The target is the transcriptional repressor LexA from Peptostreptococcaceae, possibly a single domain of it: VLDSNKYELGYGVQPEILQIPLVGQVTAGIPILSEHNIEKYIALPANLVKGSDSFALRIKGDSMVNAGILNNDFVIVDKKYQAINNEIVVAIVHNEYATVKRFKKSDDCIILKPENDYMDSIVLNSKDVSIVGIVTGVFRVL

The starting binder is a 113-residue nanobody: DVQLQASGGGSVQAGGSLRLSCVASQNIRVFLAFGWYRQVPGSQRERVALINDIREYYAGSVEGRFTISRDNAKNSIYLQMNNLKPEDSAVYYCRAYTSKEYWGQGTQVTVSS

Predicted starting complex, target first:
């Protein structure tokens, strides 16, 4: 069988460029990708973006510094409603508070772990946590 | 067990400014979010500001006039209130949130015309 992968691997083919929305708010009751919630678009090669509904978010604070996510970084978020253990999630807690933390689910509890030596994990009832997406990339504009 | 102590209320003429403070009994880095709420007698508490590890949020009635901030070194959350209006008169409460919610005692703000 001719290995069609030679033709599909592309001779100099570049990934397409995606326009990733930078969103302003992650709150209950506001659609994440609504026109009024989009601040601007960020152009990224498609091979750096996991999902078709990905968005970018600016990080405030230092809760994830040990994961290499610093204050004022941008994170790329793959929009999803479920997470697996050890993923970094964007989550809404108690239908009120958005946060970015390392995720672990155990029975009826969700543990949101900061990646910071001075911060403790937060244990929550699973019914009180809504997953908005999975952080799949970080970039920093100097 | 977390205790929050709110202060900084008082009387001010319309157009004036006040700065509310909320001091926590423990390291405020353990909280997911902080909020300032206000209540007029006979009404439900209204959230006027929230800060988390993504951004600050404000009620439409105070946006552009109020600023929430935190100072981890002083275990303190602030609400800077500028261009105050008589409609801003209320008892103001701070709130901190982890797996439970914690409320400070109120501090009265009175704005006269």
């Amino acid at each position: 069988v001719l290995d069609s992968n030679k033709y599909e691997l592309g001779y100099g083919v570049q990934p397409e460029i995606l326009q990733i929305p930078l969103v302003g708010q992650v709150t209950a009751g506001i659609p994440i990708l609504s026109e009024h919630n989009i601040e601007k678009y960020i152009a990224l090669p498609a091979n750096l973006v996991k999902g078709s509904d990905s968005f970018a978010l600016r990080i405030k604070g230092d809760s994830m510094v040990n994961a290499g996510i610093l204050n004022n970084d941008f994170v790329i978020v793959d929009k999803k409603y479920q997470a697996i253990n050890n993923e970094i999630v964007v989550a809404i807690v108690h239908n009120e508070y958005a946060t970015v933390k390392r995720f672990k689910k155990s029975d009826d509890c969700i543990i949101l772990k900061p990646e910071n030596d001075y911060m403790d994990s937060i244990v929550l009832n699973s019914k009180d946590v809504s997953i908005v997406g999975i952080v799949t990339g970080v970039f920093r504009v100097l | 067990d977390v205790q929050l102590q709110a202060s900084g209320g008082g009387s001010v003429q319309a157009g004036g400014s006040l700065r509310l403070s909320c001091v926590a009994s423990q390291n405020i880095r353990v909280f997911l979010a902080f909020g300032w709420y206000r209540q007029v007698p006979g009404s439900q508490r209204e959230r006027v500001a929230l800060i988390n590890d993504i951004r600050e949020y404000y009620a439409g009635s105070v946006e552009g006039r109020f600023t929430i901030s935190r100072d981890n070194a002083k275990n303190s959350i602030y609400l800077q209130m500028n261009n105050l209006k008589p409609e801003d008169s209320a008892v103001y409460y701070c709130r901190a949130y982890t797996s439970k919610e914690y409320w400070g005692q109120g501090t009265q703000v009175t704005v006269s015309s």

Numbering is sequential along each chain, with no antibody scheme. All structures and outcomes here are computed predictions, unverified by experiment.

The site spans strands and loops of LexA. The binder's CDR2 loop lies against target A98 to K101, K60, S63 and the G24 to T27 loop. CDR1 reaches target D62, Y97 and I122, while CDR3 meets target E96 and Y97. Each trial makes replacements in the best binder so far, called the parent.

Trial 1 makes D53P+Y97V. Binder D53 pairs backbones with target K60, hydrogen-bonds to target S63 and T99, and forms a salt bridge with target K101. Binder Y97 rests against the target's own Y97. Interaction with LexA is predicted to be disfavoured, and the parent stays. No reliable pose emerges, though proline lacks both a charge and a backbone NH, either of which could matter.

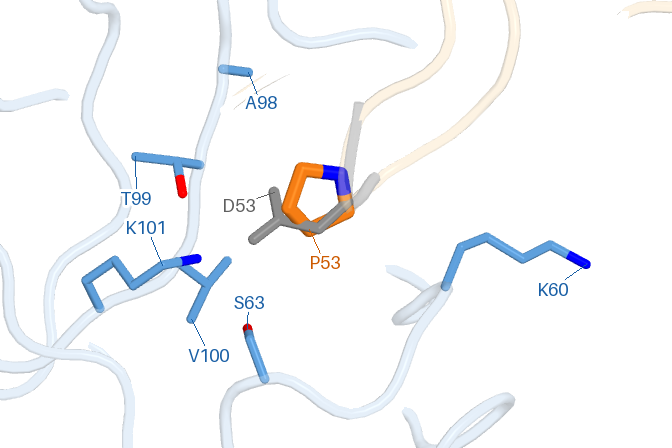
D53P beside target K60, S63, T99 and K101, with the old side chain gray, the new one orange and target residues blue. These views use one predicted model apiece and draw its polar contacts as dashes; only those that persist from model to model count as bonds in the text.

Trial 2 makes R29K+L32I in CDR1, where R29 forms a salt bridge with target D62 and L32 leans on target I122. The calculations indicate that the pair is roughly neutral toward complex formation, and it is not kept. Both replacements conserve side-chain character, but the pose is too uncertain to interpret.

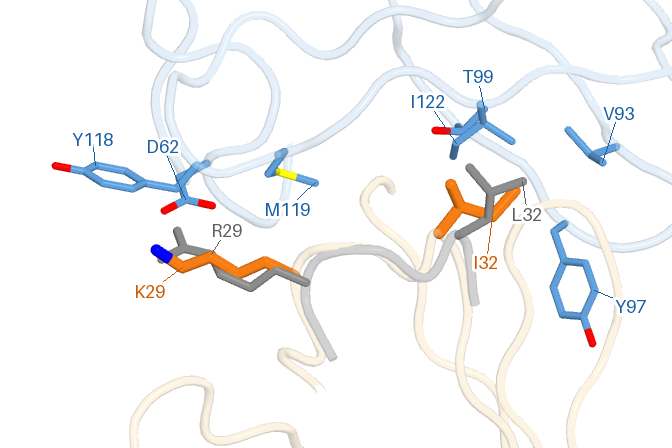
R29K+L32I with target D62, Y118, M119 and I122.

Trial 3 makes V30R+L32D. Both old residues lie by target I122, V30 only grazing it. This variant is expected to bind far more strongly, and it becomes the parent. R30 forms a salt bridge and a backbone hydrogen bond with target D120, while D32 pairs with target K101 and touches target M119. Binder S99 also gains a hydrogen bond to the backbone of target V123. Matching two target charges probably explains the gain, though neither replacement can be credited alone.

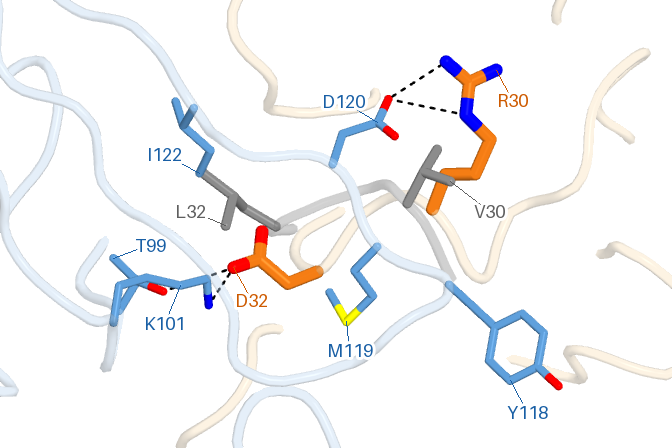
V30R+L32D with target K101, M119, D120 and I122, the old binder laid onto the new pose.

Trial 4 makes L50E+N52E in CDR2. L50 contacts target Y97, and N52 hydrogen-bonds to the backbone of target A98. The pair leaves predicted affinity much lower and is dropped. E52 keeps the hydrogen bond, but E50 finds no stable partner, and binder R30 loses its backbone bond to target D120. Two added carboxylates near the acidic target E96 may be poorly tolerated.

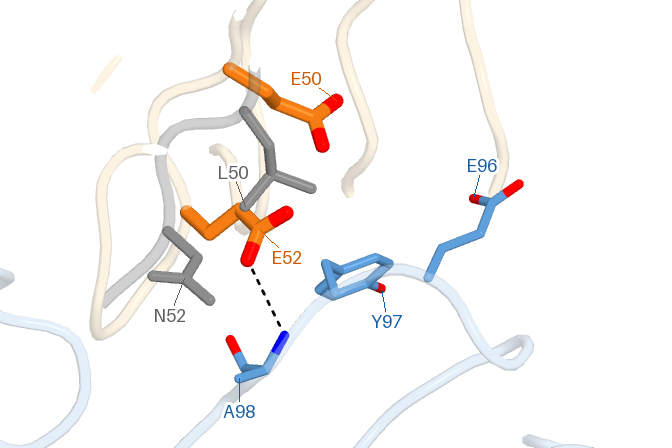
L50E+N52E with target E96, Y97 and A98.

Trial 5 makes I54F+R55T. I54 sits on target A98 and V100, while R55 hydrogen-bonds to the backbone of target G24 and pairs with target E39. Here modelled binding gets worse, so the parent stands. F54 adds contacts with target L57 and T99, but T55 loses both polar links. Threonine, short and uncharged, probably cannot do arginine's work, although this trial does not separate the two replacements.

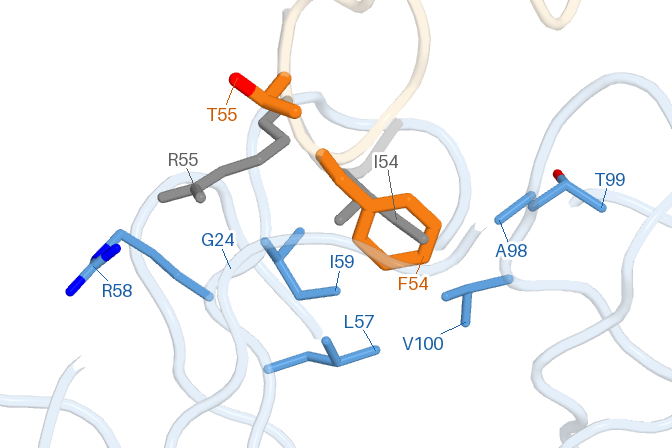
I54F+R55T with target G24, L57, A98 and V100.

Trial 6 makes Y57F+Y97R. Y57, in CDR2, lies against target Q25 and T27, and Y97, in CDR3, against target Y97. The computed interaction is weakened, and neither is kept. F57 merely brushes target Q25, while R97 gains a hydrogen bond to target H94 and a salt bridge with target E96. These new links apparently do not repay the loss of the tyrosines.

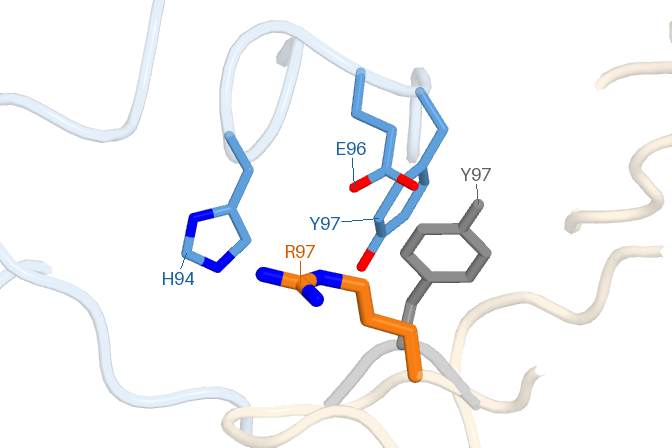
Y97R with target H94, E96 and Y97.

Trial 7 makes R30G+F31W. R30 holds target D120, whereas F31 only skims target M119 and D120. Interaction is predicted to be strongly disfavoured, and the parent stays. G30 gives up the links to target D120, and W31 makes no lasting contact. The missing salt bridge is a plausible cause, perhaps compounded by glycine loosening the loop.

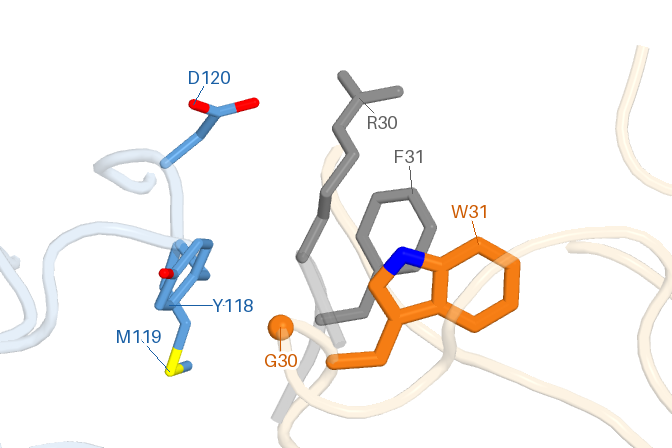
R30G+F31W with target Y118, M119 and D120.

Trial 8 makes Y57D+S99A. Y57 covers target Q25 and T27, and S99, in CDR3, bonds to the backbone of target V123. The calculations disfavour complex formation, so the pair is dropped. Both new residues make only glancing contact, and binder R30 loses its backbone bond to target D120. Removing either the ring or the serine hydroxyl could be responsible.

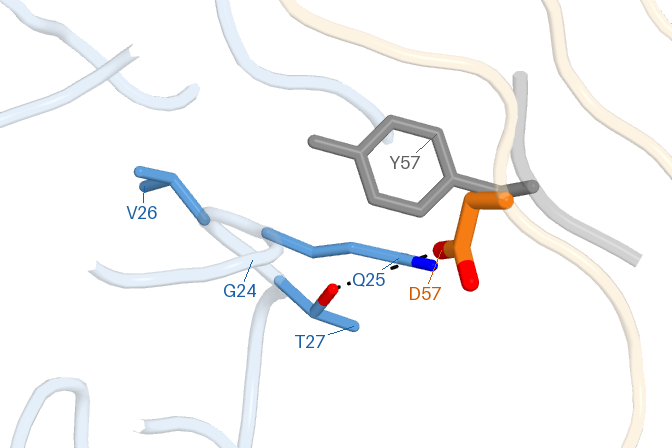
Y57D with target G24 to T27.

Trial 9 makes R30F+Y57D, replacing the partners of target D120 and of target Q25 and T27. The variant is expected to bind far more weakly than the parent and is set aside. F30 contacts target Y118 instead, and D57 again hardly reaches LexA. The drop exceeds that of trial 8, which shares Y57D, suggesting that arginine matters at position 30.

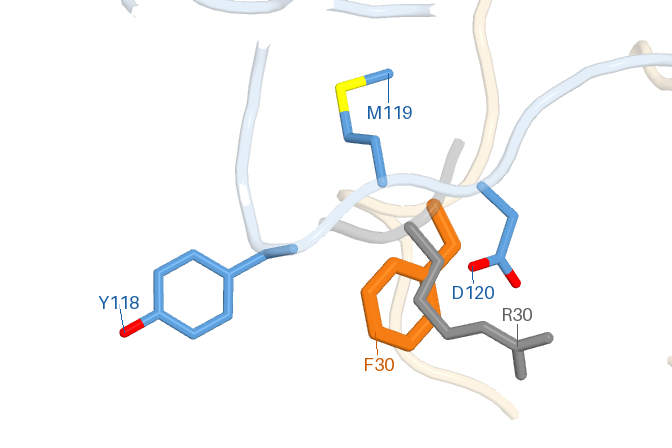
R30F with target Y118, M119 and D120.

Trial 10 makes R29K+D32E. R29 engages target D62 and Y118, and D32 engages target K101 and M119. Predicted affinity ends up lower, and the parent remains. K29 loses its salt bridge. E32 keeps its own and hydrogen-bonds to target T99, which binder D53 releases while ending up near the like charge of target D62. Even replacements that conserve charge can apparently upset a polar network.

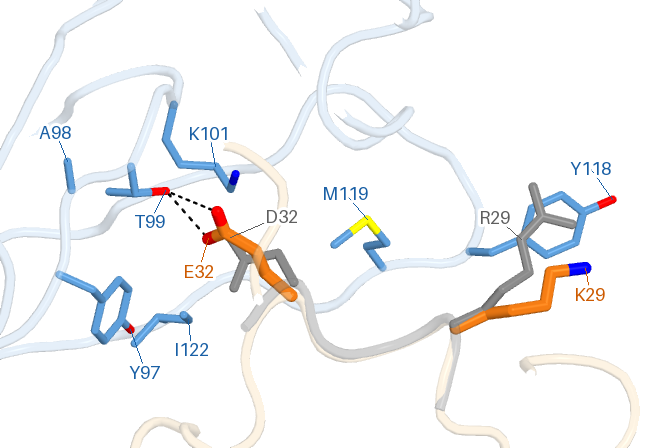
R29K+D32E with target T99, K101, Y118 and M119.

Trial 11 makes I54K, at the residue resting on target A98 and V100. Modelled binding gets much worse, and isoleucine stays. There is no dependable pose to inspect, but burying a charge against these nonpolar residues would probably be costly.

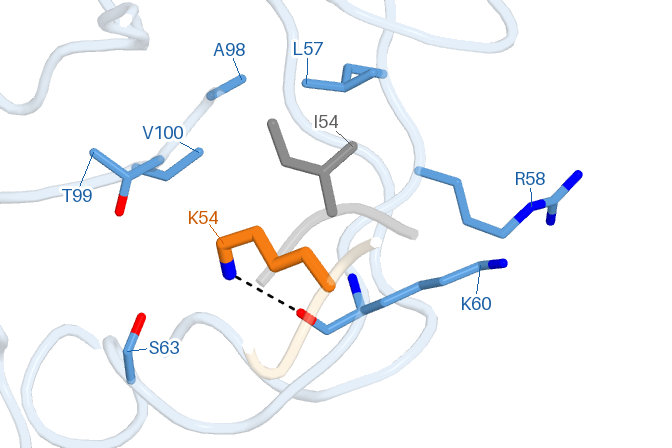
I54K with target L57, A98 and V100.

Trial 12 makes I54F, at the same contact with target A98 and V100. The computed interaction is strengthened, giving a new parent. F54 keeps both partners and adds target L57, I59, V90 and T99, so the ring seems to fill this largely hydrophobic patch better. That points to R55T as the liability in trial 5.

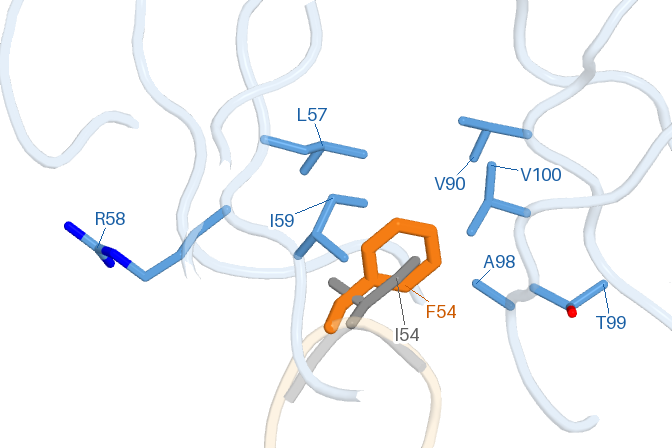
I54F with target L57, I59, V90, A98 and V100.

Trial 13 makes D53L. D53 has polar links to target K60, S63, T99, V100 and K101. Interaction is predicted to be heavily disfavoured, and aspartate stays. L53 retains the backbone pairing with target K60 and touches target I59, T99 and V100, but the other polar links vanish. A bulky nonpolar group probably covers polar atoms here without satisfying them.

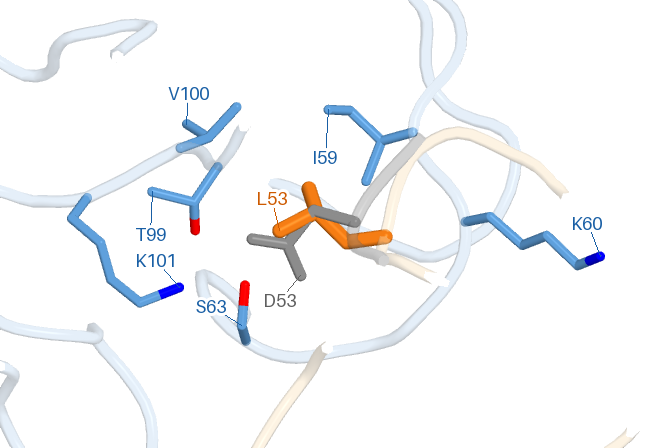
D53L with target K60, S63, T99 and K101.

Trial 14 makes N52D+T98S. N52 bonds to the backbone of target A98, and T98, in CDR3, scarcely meets target I122. The calculations favour complex formation, and this becomes the parent. D52 keeps the bond and adds packing against target A98, while S98 only grazes target Y97. In CDR1, N27 gains target Y118 and R29 regains target D62, though R30 loses its backbone bond to target D120. The contacts do not show which replacement helps.

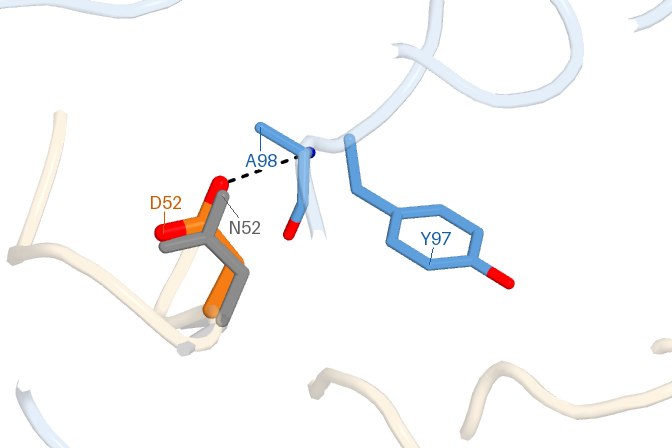
N52D with target Y97 and A98.

Trial 15 makes F31D+F54W. F31 lightly touches target M119, and F54 occupies the hydrophobic patch. Binding is expected to be far weaker than the parent's, so neither is kept. No trustworthy pose results. Tryptophan may be too large, or F31 may support its own loop.

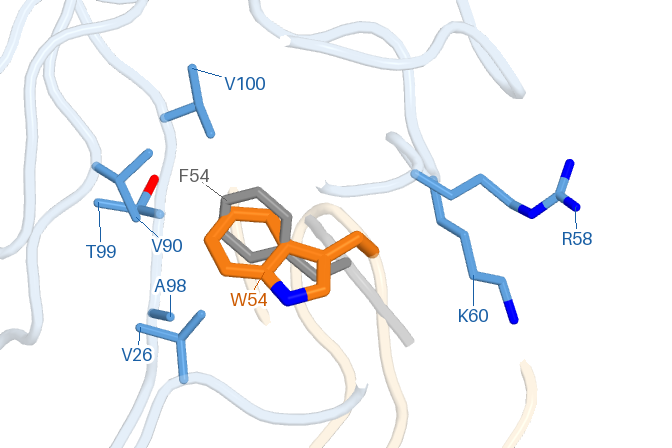
F54W with target V26, V90, A98 and V100.

Trial 16 makes D32S+D53G, replacing both aspartates that pair with target K101. Predicted affinity stays about where it was, and the parent is retained. S32 hydrogen-bonds to target K101, G53 pairs backbones with target K60 and A98, and binder R30 and S99 recover their backbone-directed bonds to LexA. These gains may offset the lost salt bridges, so leucine's cost in trial 13 probably involves more than a missing charge.

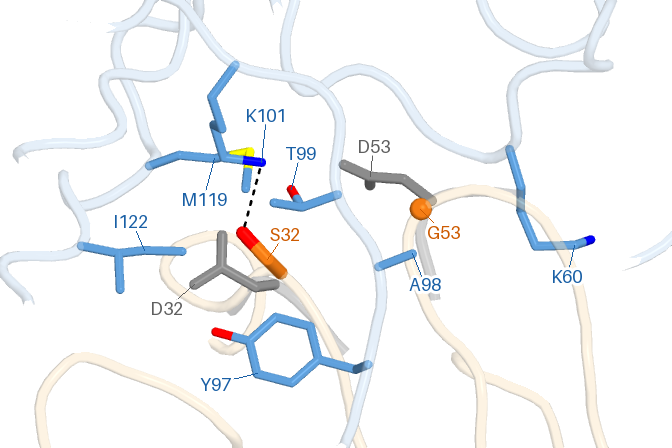
D32S+D53G with target K60, A98 and K101.

Trial 17 makes L50I+D52E. L50 rests on target Y97, and D52 bonds to the backbone of target A98. The modelled interaction is greatly weakened, and the parent stands. I50 touches target E96 and Y97. E52 trades its old bond for links to target T99 and K101, while binder D53 loses target T99. Glutamate may be too long here, although both trials that introduce it also alter L50.

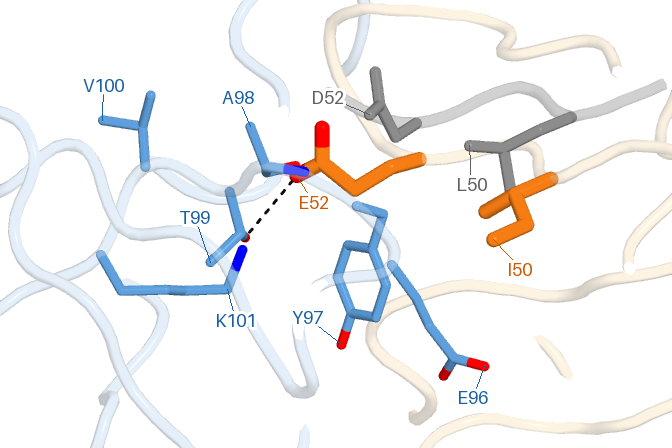
L50I+D52E with target Y97, A98, T99 and K101.

The best design comes from trial 14, carries V30R+L32D+N52D+I54F+T98S, and is predicted to bind far better than the start: DVQLQASGGGSVQAGGSLRLSCVASQNIRRFDAFGWYRQVPGSQRERVALIDDFREYYAGSVEGRFTISRDNAKNSIYLQMNNLKPEDSAVYYCRAYSSKEYWGQGTQVTVSS

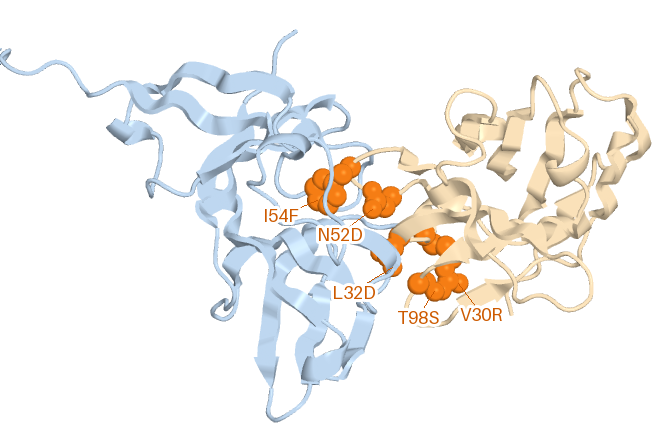
The final complex, with LexA pale blue, the binder pale orange and side chains that differ from the start as orange spheres.

The predictions favour a hydrophobic anchor surrounded by well-fitted polar contacts. At binder position 54, phenylalanine is the best residue tried for the patch around target L57, I59, V90 and V100. Beside it, binder D52 and D53 engage the target's backbone, and D32 and D53 pair with target K101, although serine at 32 with glycine at 53 serves about equally well. Arginines at 29, 30 and 55 meet target D62, D120 and E39 respectively. Binder Y57 covers target Q25 and T27, while binder L50 and Y97 rest on target Y97.

The clearest things to avoid are lysine at 54 and leucine at 53, each tested alone. Paired replacements also argue, less directly, against losing R30, R55 or Y57, putting tryptophan at 54, or lengthening the acids at 32 and 52 to glutamate.